# Tuning a minibinder against a DUF35 domain protein

A glutamine sits among the valines of a β-sheet at this site on the DUF35 domain-containing protein from Nocardioides marmoriginsengisoli, with loops flanking the sheet. Every structure and binding outcome here was computed, and none was measured.

Target sequence: MMTTTDREPLNPEQLVLHDDGAALLGSRCPQCGLSYFPRRWECAVDQTPVEDIELSRTGVLRVATYVSVPSYGKNVLDAEGYGVGEVDLPEGVRVQSVLGGEPTSWVPGTPMRLTVHPVDELEDGRLLVTHQFAPKQG

Starting 71-residue binder: NNYENVSEKELKEFIKIVKYFIDNRAIKELSKREMEILLERAYAVLDRYSGEDKKYMVQFIIELEFFIYLN

Predicted structure:
Amino acid sequence: MMTTTDREPLNPEQLVLHDDGAALLGSRCPQCGLSYFPRRWECAVDQTPVEDIELSRTGVLRVATYVSVPSYGKNVLDAEGYGVGEVDLPEGVRVQSVLGGEPTSWVPGTPMRLTVHPVDELEDGRLLVTHQFAPKQG
Amino acid sequence: NNYENVSEKELKEFIKIVKYFIDNRAIKELSKREMEILLERAYAVLDRYSGEDKKYMVQFIIELEFFIYLN
Repeated sequence: MMTTTDREPLNPEQLVLHDDGAALLGSRCPQCGLSYFPRRWECAVDQTPVEDIELSRTGVLRVATYVSVPSYGKNVLDAEGYGVGEVDLPEGVRVQSVLGGEPTSWVPGTPMRLTVHPVDELEDGRLLVTHQFAPKQG
Repeated sequence: NNYENVSEKELKEFIKIVKYFIDNRAIKELSKREMEILLERAYAVLDRYSGEDKKYMVQFIIELEFFIYLN
């Protein structure tokens, strides 16, 4: 099991690593309770300055597709392809994410959990990670 | 919210641009500033798309973020 000292978020504005798992960073309006991802400055409805929050680590798969030839980065960790999708979180936000697990499991409506996906390796051996949603184990 | 007033015509033109960059593997040819501008726009209009167009938009967002932060 990798610890937080072995990993670094690709985008620390969106992802935080804790010893008990990863969480996405979002916003919530303290007046109306609406939540957002990515983070924003003000509520879209009432313009109240929003507060930073950690979003739920579970959700429901909404959209999925397979990317057969990755085009990013110098180190092709995903040379055989990868899934991307959109996950509905309990806060009412939608998160675009790399998908884990087998492509046959990417069925809309599937319960999903947040984990991380390595996208590169740093010179000191730490992994750069992005958020990933994968089907919850049974 | 500048993107709340995006016309249906503008949405149709934007998805053509997105599909071009994905289908031709051309995102890497954009400057970092161009990527950031496109990412902001993509997030702003994402929920106005559905079906296959939505899938392209989700992929575009994810790949833009990878290119921006890996390079």

The binder laid helix 3 across the target's sheet, while helix 2 touched the target's Q96, R94 and P38. Each step mutated the template, meaning the best design so far. Mutated positions belong to the binder, and their contact partners belong to the target.

## 1. L70V

L70, at the end of helix 3, packed against L10, Y72 and D120. Shortening it to valine sharply decreased predicted affinity. The binder docked differently, with V70 on V63 and V84, perhaps because valine could not reach the original loop contacts.

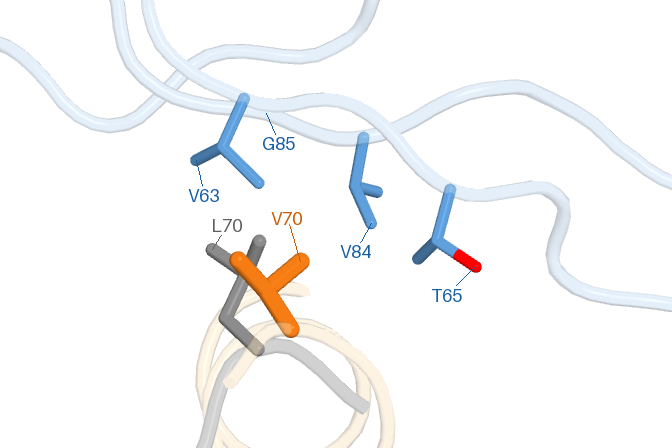
L70V near target V63, T65, V84 and G85, with the old binder laid onto the new pose, the old side chain gray, the new one orange and target residues blue. In every panel, a dashed line is a polar contact in that particular model; the text counts only contacts that most of the models share.

## 2. L70I

The same leucine, between L10, Y72 and D120, became its isomer. The prediction flagged a possible affinity loss. I70 only grazed L10, although binder E63 gained packing on Y72. Leucine's shape, and not just its size, apparently mattered.

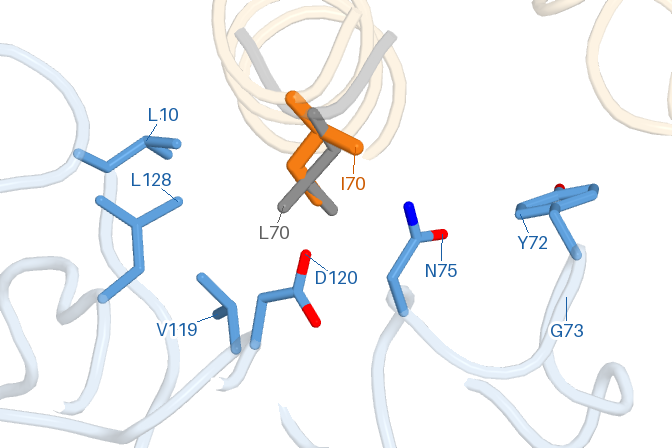
L70I with target L10, Y72 and D120.

## 3. V58I

V58, on helix 3, lay against V84, G85 and Q96. In this model, isoleucine left the binder better at binding, and it became the template. I58 kept those contacts and reached V63, so the extra carbon probably filled spare hydrophobic space on the sheet.

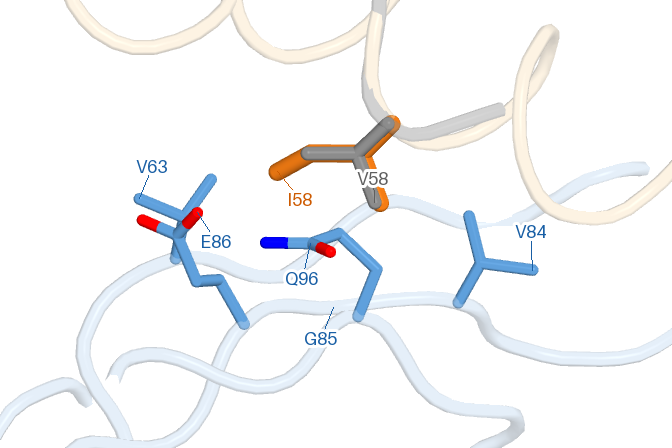
V58I with target V63, V84, G85 and Q96.

## 4. K54W and I58H

On helix 3, K54 formed a salt bridge with E86 near the like-charged R62 and R94, and I58 covered V63, V84, G85 and Q96. The double mutant was predicted to underperform the template badly. No reliable pose emerged. Losing a charge pair and placing a polar ring on the valines could both have contributed.

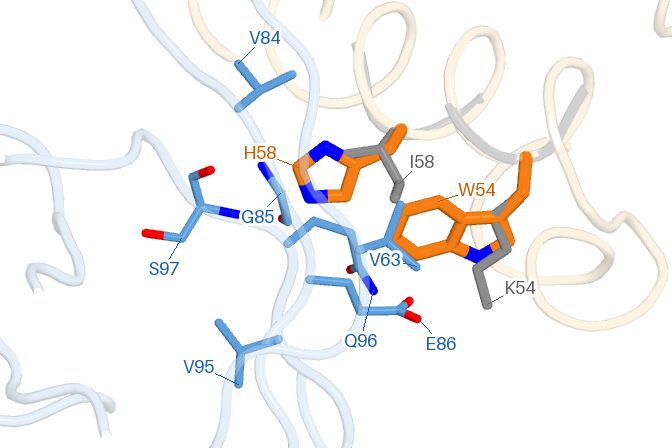
I58H and K54W laid onto the earlier pose, with target V63, V84, E86 and Q96.

## 5. E63D and L70F

E63, on helix 3, now hydrogen-bonded to Y82, while L70 retained its loop contacts. Together, these mutations greatly decreased modelled affinity. D63 had no stable partner, and F70 lay on V63, A64, T65, V84 and G85 in a shifted pose. Binder E65 lost Q14 and F66 lost L10. The shorter acid, the bulkier ring or both may have upset the fit.

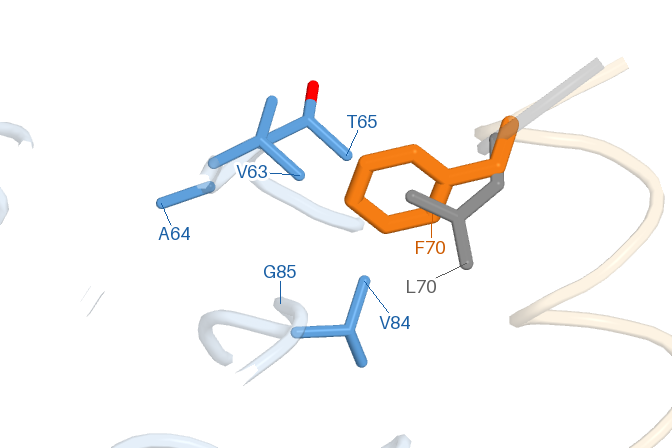
L70F near target V63, T65 and V84, with the old binder laid onto the new pose.

## 6. E63N and E65R

These helix 3 glutamates hydrogen-bonded to Y82 and Q14, respectively. The pair was flagged for a predicted loss of affinity. N63 merely brushed P70 and Y82, while R65 bonded to Q14 and H131. The missing Y82 bond is a plausible cause, but neither mutation was tested alone.

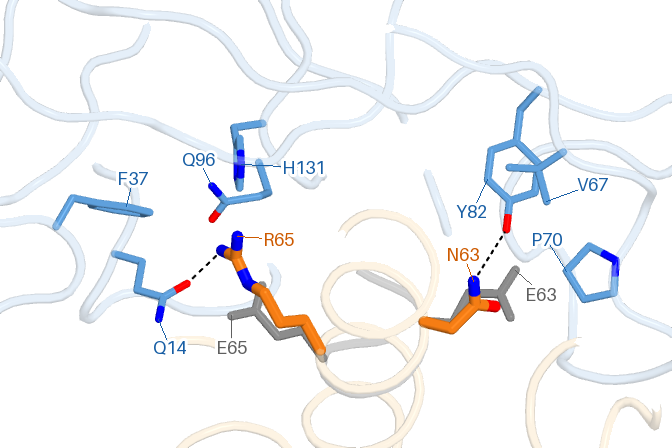
E65R and E63N with target Q14, P70, Y82 and H131.

## 7. F66L

F66, on helix 3, nestled among L10, Y72, Y82, V98, V119 and T130. With leucine, the modelled binder appeared no better or worse, and the template stayed. L66 touched only Y72 and L77. The contacts do not explain why losing so much packing cost so little.

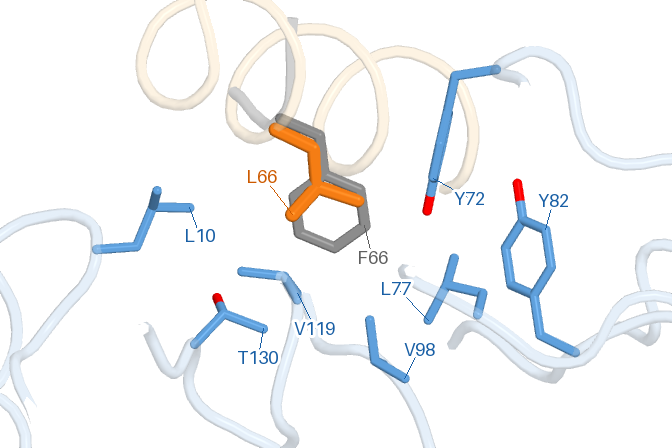
F66L with target L10, Y72, L77, V98 and T130.

## 8. Q59H

Q59, on helix 3, rested on V67. The histidine variant roughly matched the template in predicted binding and was not kept. H59 also rested on V67, suggesting that either side chain could supply this contact.

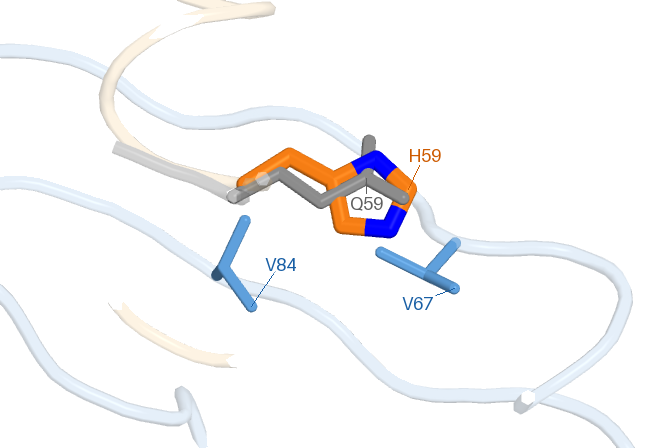
Q59H with target V67 and V84.

## 9. I58H

This step replaced only I58, which covered V63, V84, G85 and Q96. The change decreased predicted affinity severely. H58 touched V84 and hydrogen-bonded to E86, but the pose shifted, separating binder K55 from V63, E65 from Q14 and F66 from L10. A new hydrogen bond apparently could not replace snug aliphatic packing, and this mutation may suffice to explain step 4.

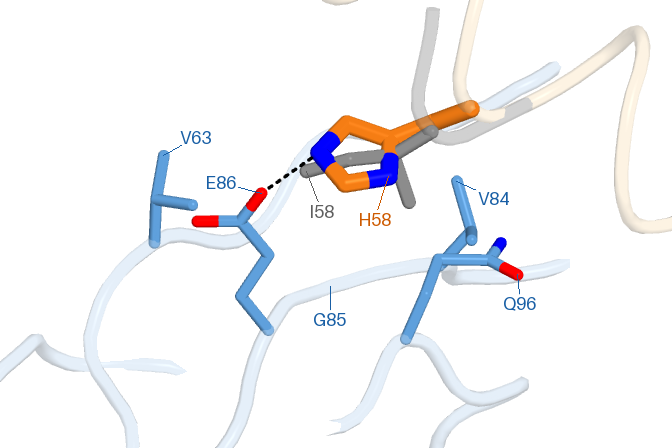
I58H with target V63, V84, E86 and Q96.

## 10. R25Y and K55Y

R25, in a binder loop, grazed V69, and K55 on helix 3 lay against V63 and T65. The prediction flagged a large affinity loss. In a shifted pose, Y25 met P38 and Y55 met L122 and L128. Binder I58 lost V63, I62 lost Q96 and F66 lost L10. Either ring might have displaced the helix.

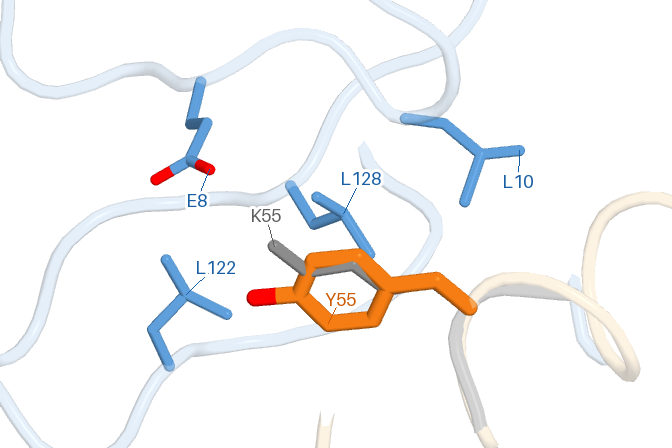
K55Y near target L122 and L128, with the old binder laid onto the new pose.

## 11. I62N

I62, in the middle of helix 3, packed against V84, Q96 and S97. In this model, asparagine left the binder far worse at binding. The pose changed, with N62 barely reaching L10 and T130. Burying a polar amide against the sheet was probably too costly.

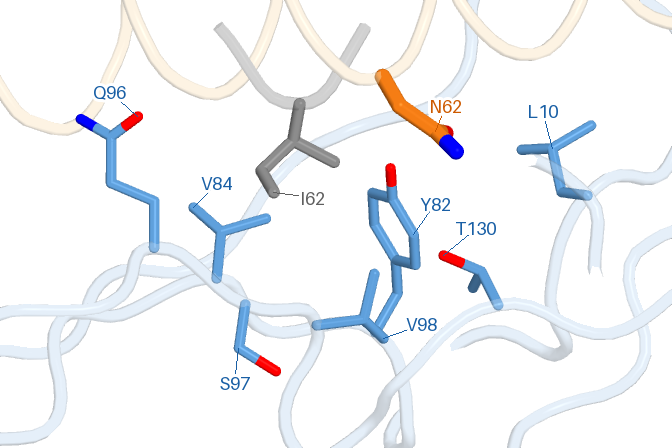
I62N with target L10, V84, Q96, S97 and T130.

## 12. I58A

Alanine replaced the isoleucine spanning V63, V84, G85 and Q96. This binder was predicted to fall far short of the template. A58 only skimmed V84, G85 and Q96, and binder L70 lost D120. A methyl group likely left empty the space that valine filled partly and isoleucine more fully.

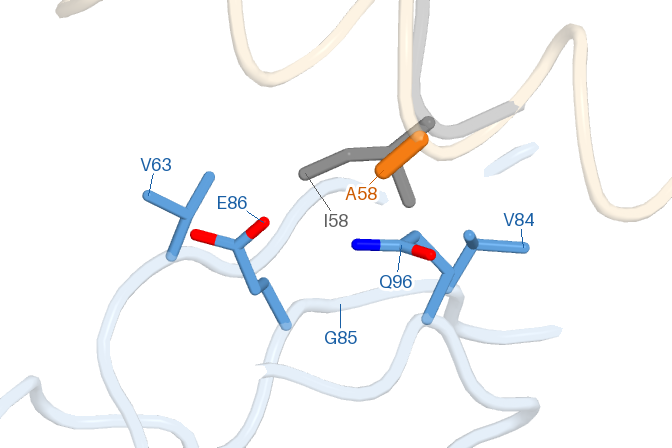
I58A with target V63, V84, G85 and Q96.

## 13. K55R and Y69F

K55 lay on V63 and T65, while Y69, late in helix 3, packed on L10 and N11 and hydrogen-bonded to N11. The two changes decreased computed affinity. The binder docked elsewhere, with F69 on V67. R55 formed a salt bridge with E8, bonded to the P9 and L10 backbone and touched L128. These new contacts apparently did not make up for the old pose, and neither mutation can be singled out.

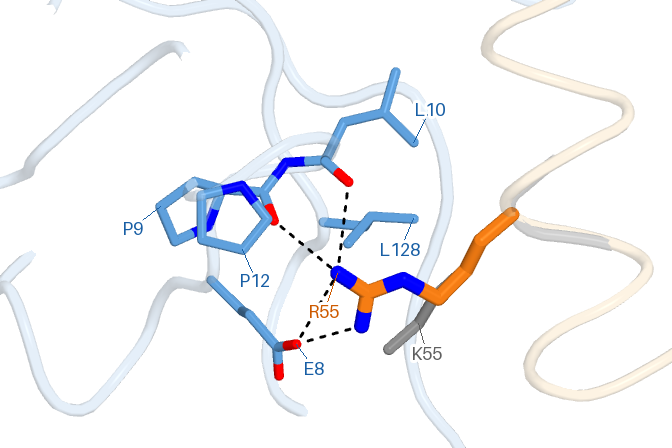
K55R near target E8, P9, L10 and L128, with the old binder laid onto the new pose.

## 14. Y69N

Here Y69 alone changed, from its place against L10 and N11. The prediction suggested little effect on affinity, so the template stayed. N69 touched both residues without the hydrogen bond to N11, implying that neither the ring nor that bond was essential.

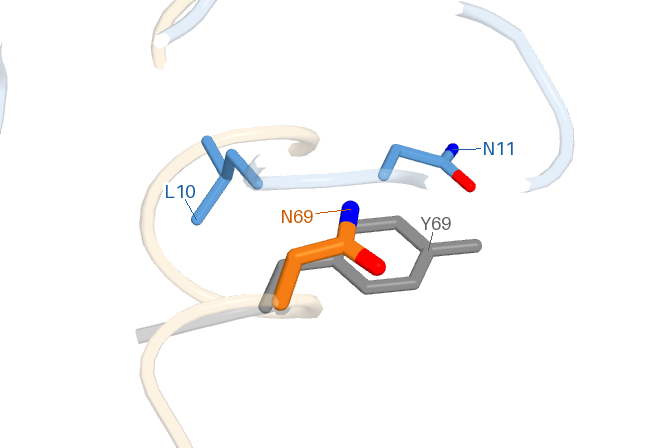
Y69N with target L10 and N11.

## 15. I27Y and L46I

Loop residue I27 had no lasting target contact, and L46 on helix 2 packed against Q96. In this model, the pair improved binding, and both mutations entered the template. Y27 still had no steady partner, and I46 still touched Q96. These contacts explain neither the gain nor which mutation supplied it.

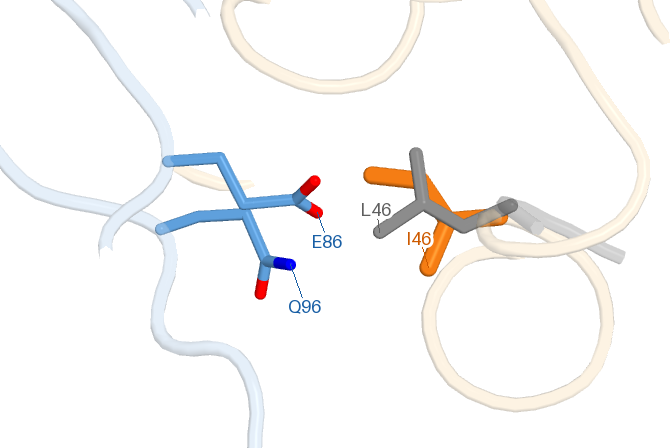
L46I with target E86 and Q96.

## 16. I22R and F67W

I22, on helix 1, grazed S71, and F67, on helix 3, packed against Y72. The double mutant underperformed the new template in the prediction. The pose changed, leaving R22 barely touching N11 and W67 without a stable partner. The indole may have been too large beside Y72, though the added charge could also be responsible.

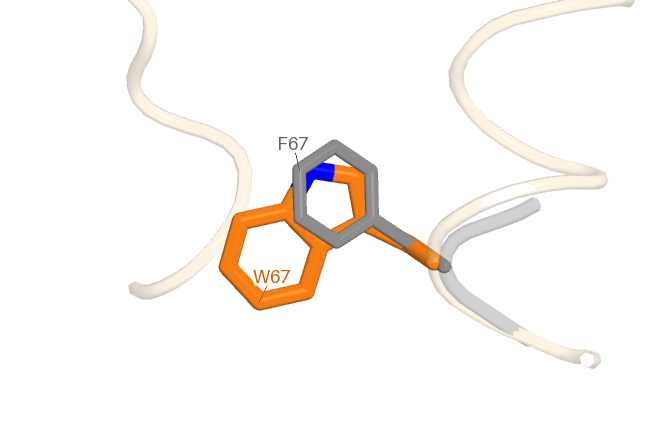
F67W, with the old binder laid onto the new pose and no target residue close enough to draw.

## 17. R25N and L70I

R25 now rested on S71, and L70 on L10 and D120. These mutations decreased predicted affinity steeply. In a different pose, N25 had no steady contact and I70 lay on V84 and G85. L70I had already hurt on the starting design, so it probably contributed again.

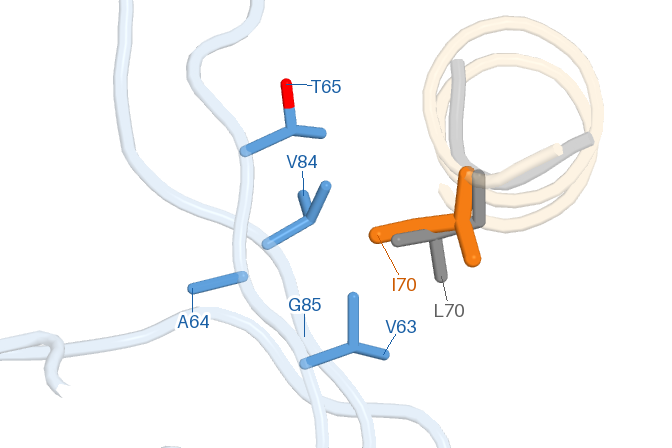
L70I near target V84 and G85, with the old binder laid onto the new pose.

## 18. R25V

Only R25, the loop residue against S71, changed this time. The prediction flagged a possible affinity loss. The binder docked differently, and V25 made no lasting contact. Arginine's long, flexible chain may have helped hold the pose at the target's loop.

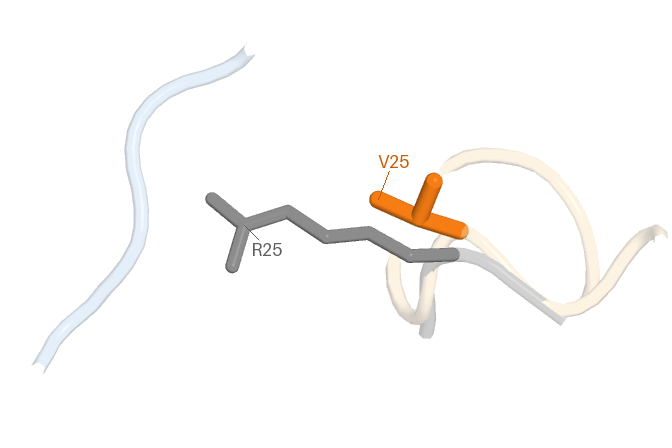
R25V, with the old binder laid onto the new pose and no target residue close enough to draw.

## 19. R25V and I46T

R25 touched S71, and I46 on helix 2 touched Q96. In this model, the pair left the binder worse at binding. The pose changed, with V25 on P38 and T46 lacking a steady partner. Since R25V was unfavorable alone, threonine's share of the loss is unclear.

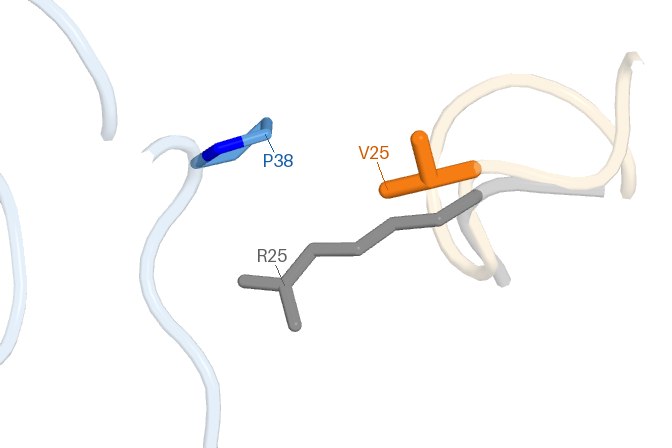
R25V near target P38, with the old binder laid onto the new pose.

## The resulting design

The best design came from step 15 and carried I27Y, L46I and V58I. It was predicted to bind far better than the starting design, with a confidently modelled interface.

Final sequence: NNYENVSEKELKEFIKIVKYFIDNRAYKELSKREMEILLERAYAVIDRYSGEDKKYMIQFIIELEFFIYLN

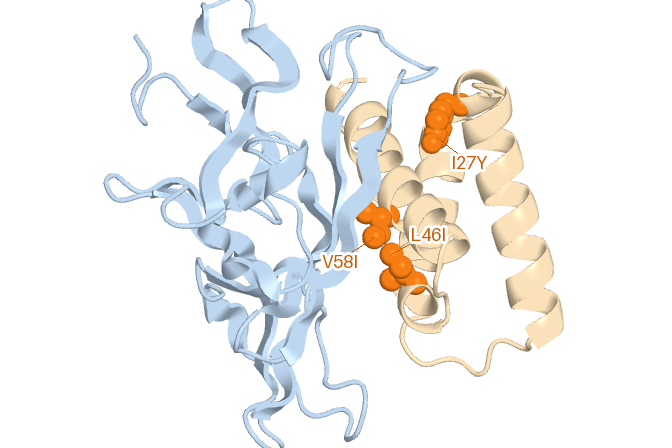
The final complex, with the target pale blue, the binder pale orange and side chains that differ from the start as orange spheres.

## What this target wants

The predictions favor aliphatic side chains along helix 3. Isoleucine at binder position 58 covered the target's V63, V84, G85 and Q96, isoleucine at 62 covered V84, Q96 and S97, and leucine at 70 reached L10 and D120. They disfavor alanine or histidine at 58, asparagine at 62, and β-branched residues at 70.

Around that core, the predictions favor keeping R25 against the target's S71, and taking Y27 and I46 together. The best model also retained salt bridges from binder K54 to target E86 and D47 to R94, a hydrogen bond from E63 to Y82, and F67 packing on Y72, though no single mutation tested these. Positions 59, 66 and 69 tolerated histidine, leucine and asparagine, respectively. Be wary of mutations that gain contacts by moving the binder, since every shifted or different pose was predicted to bind less well.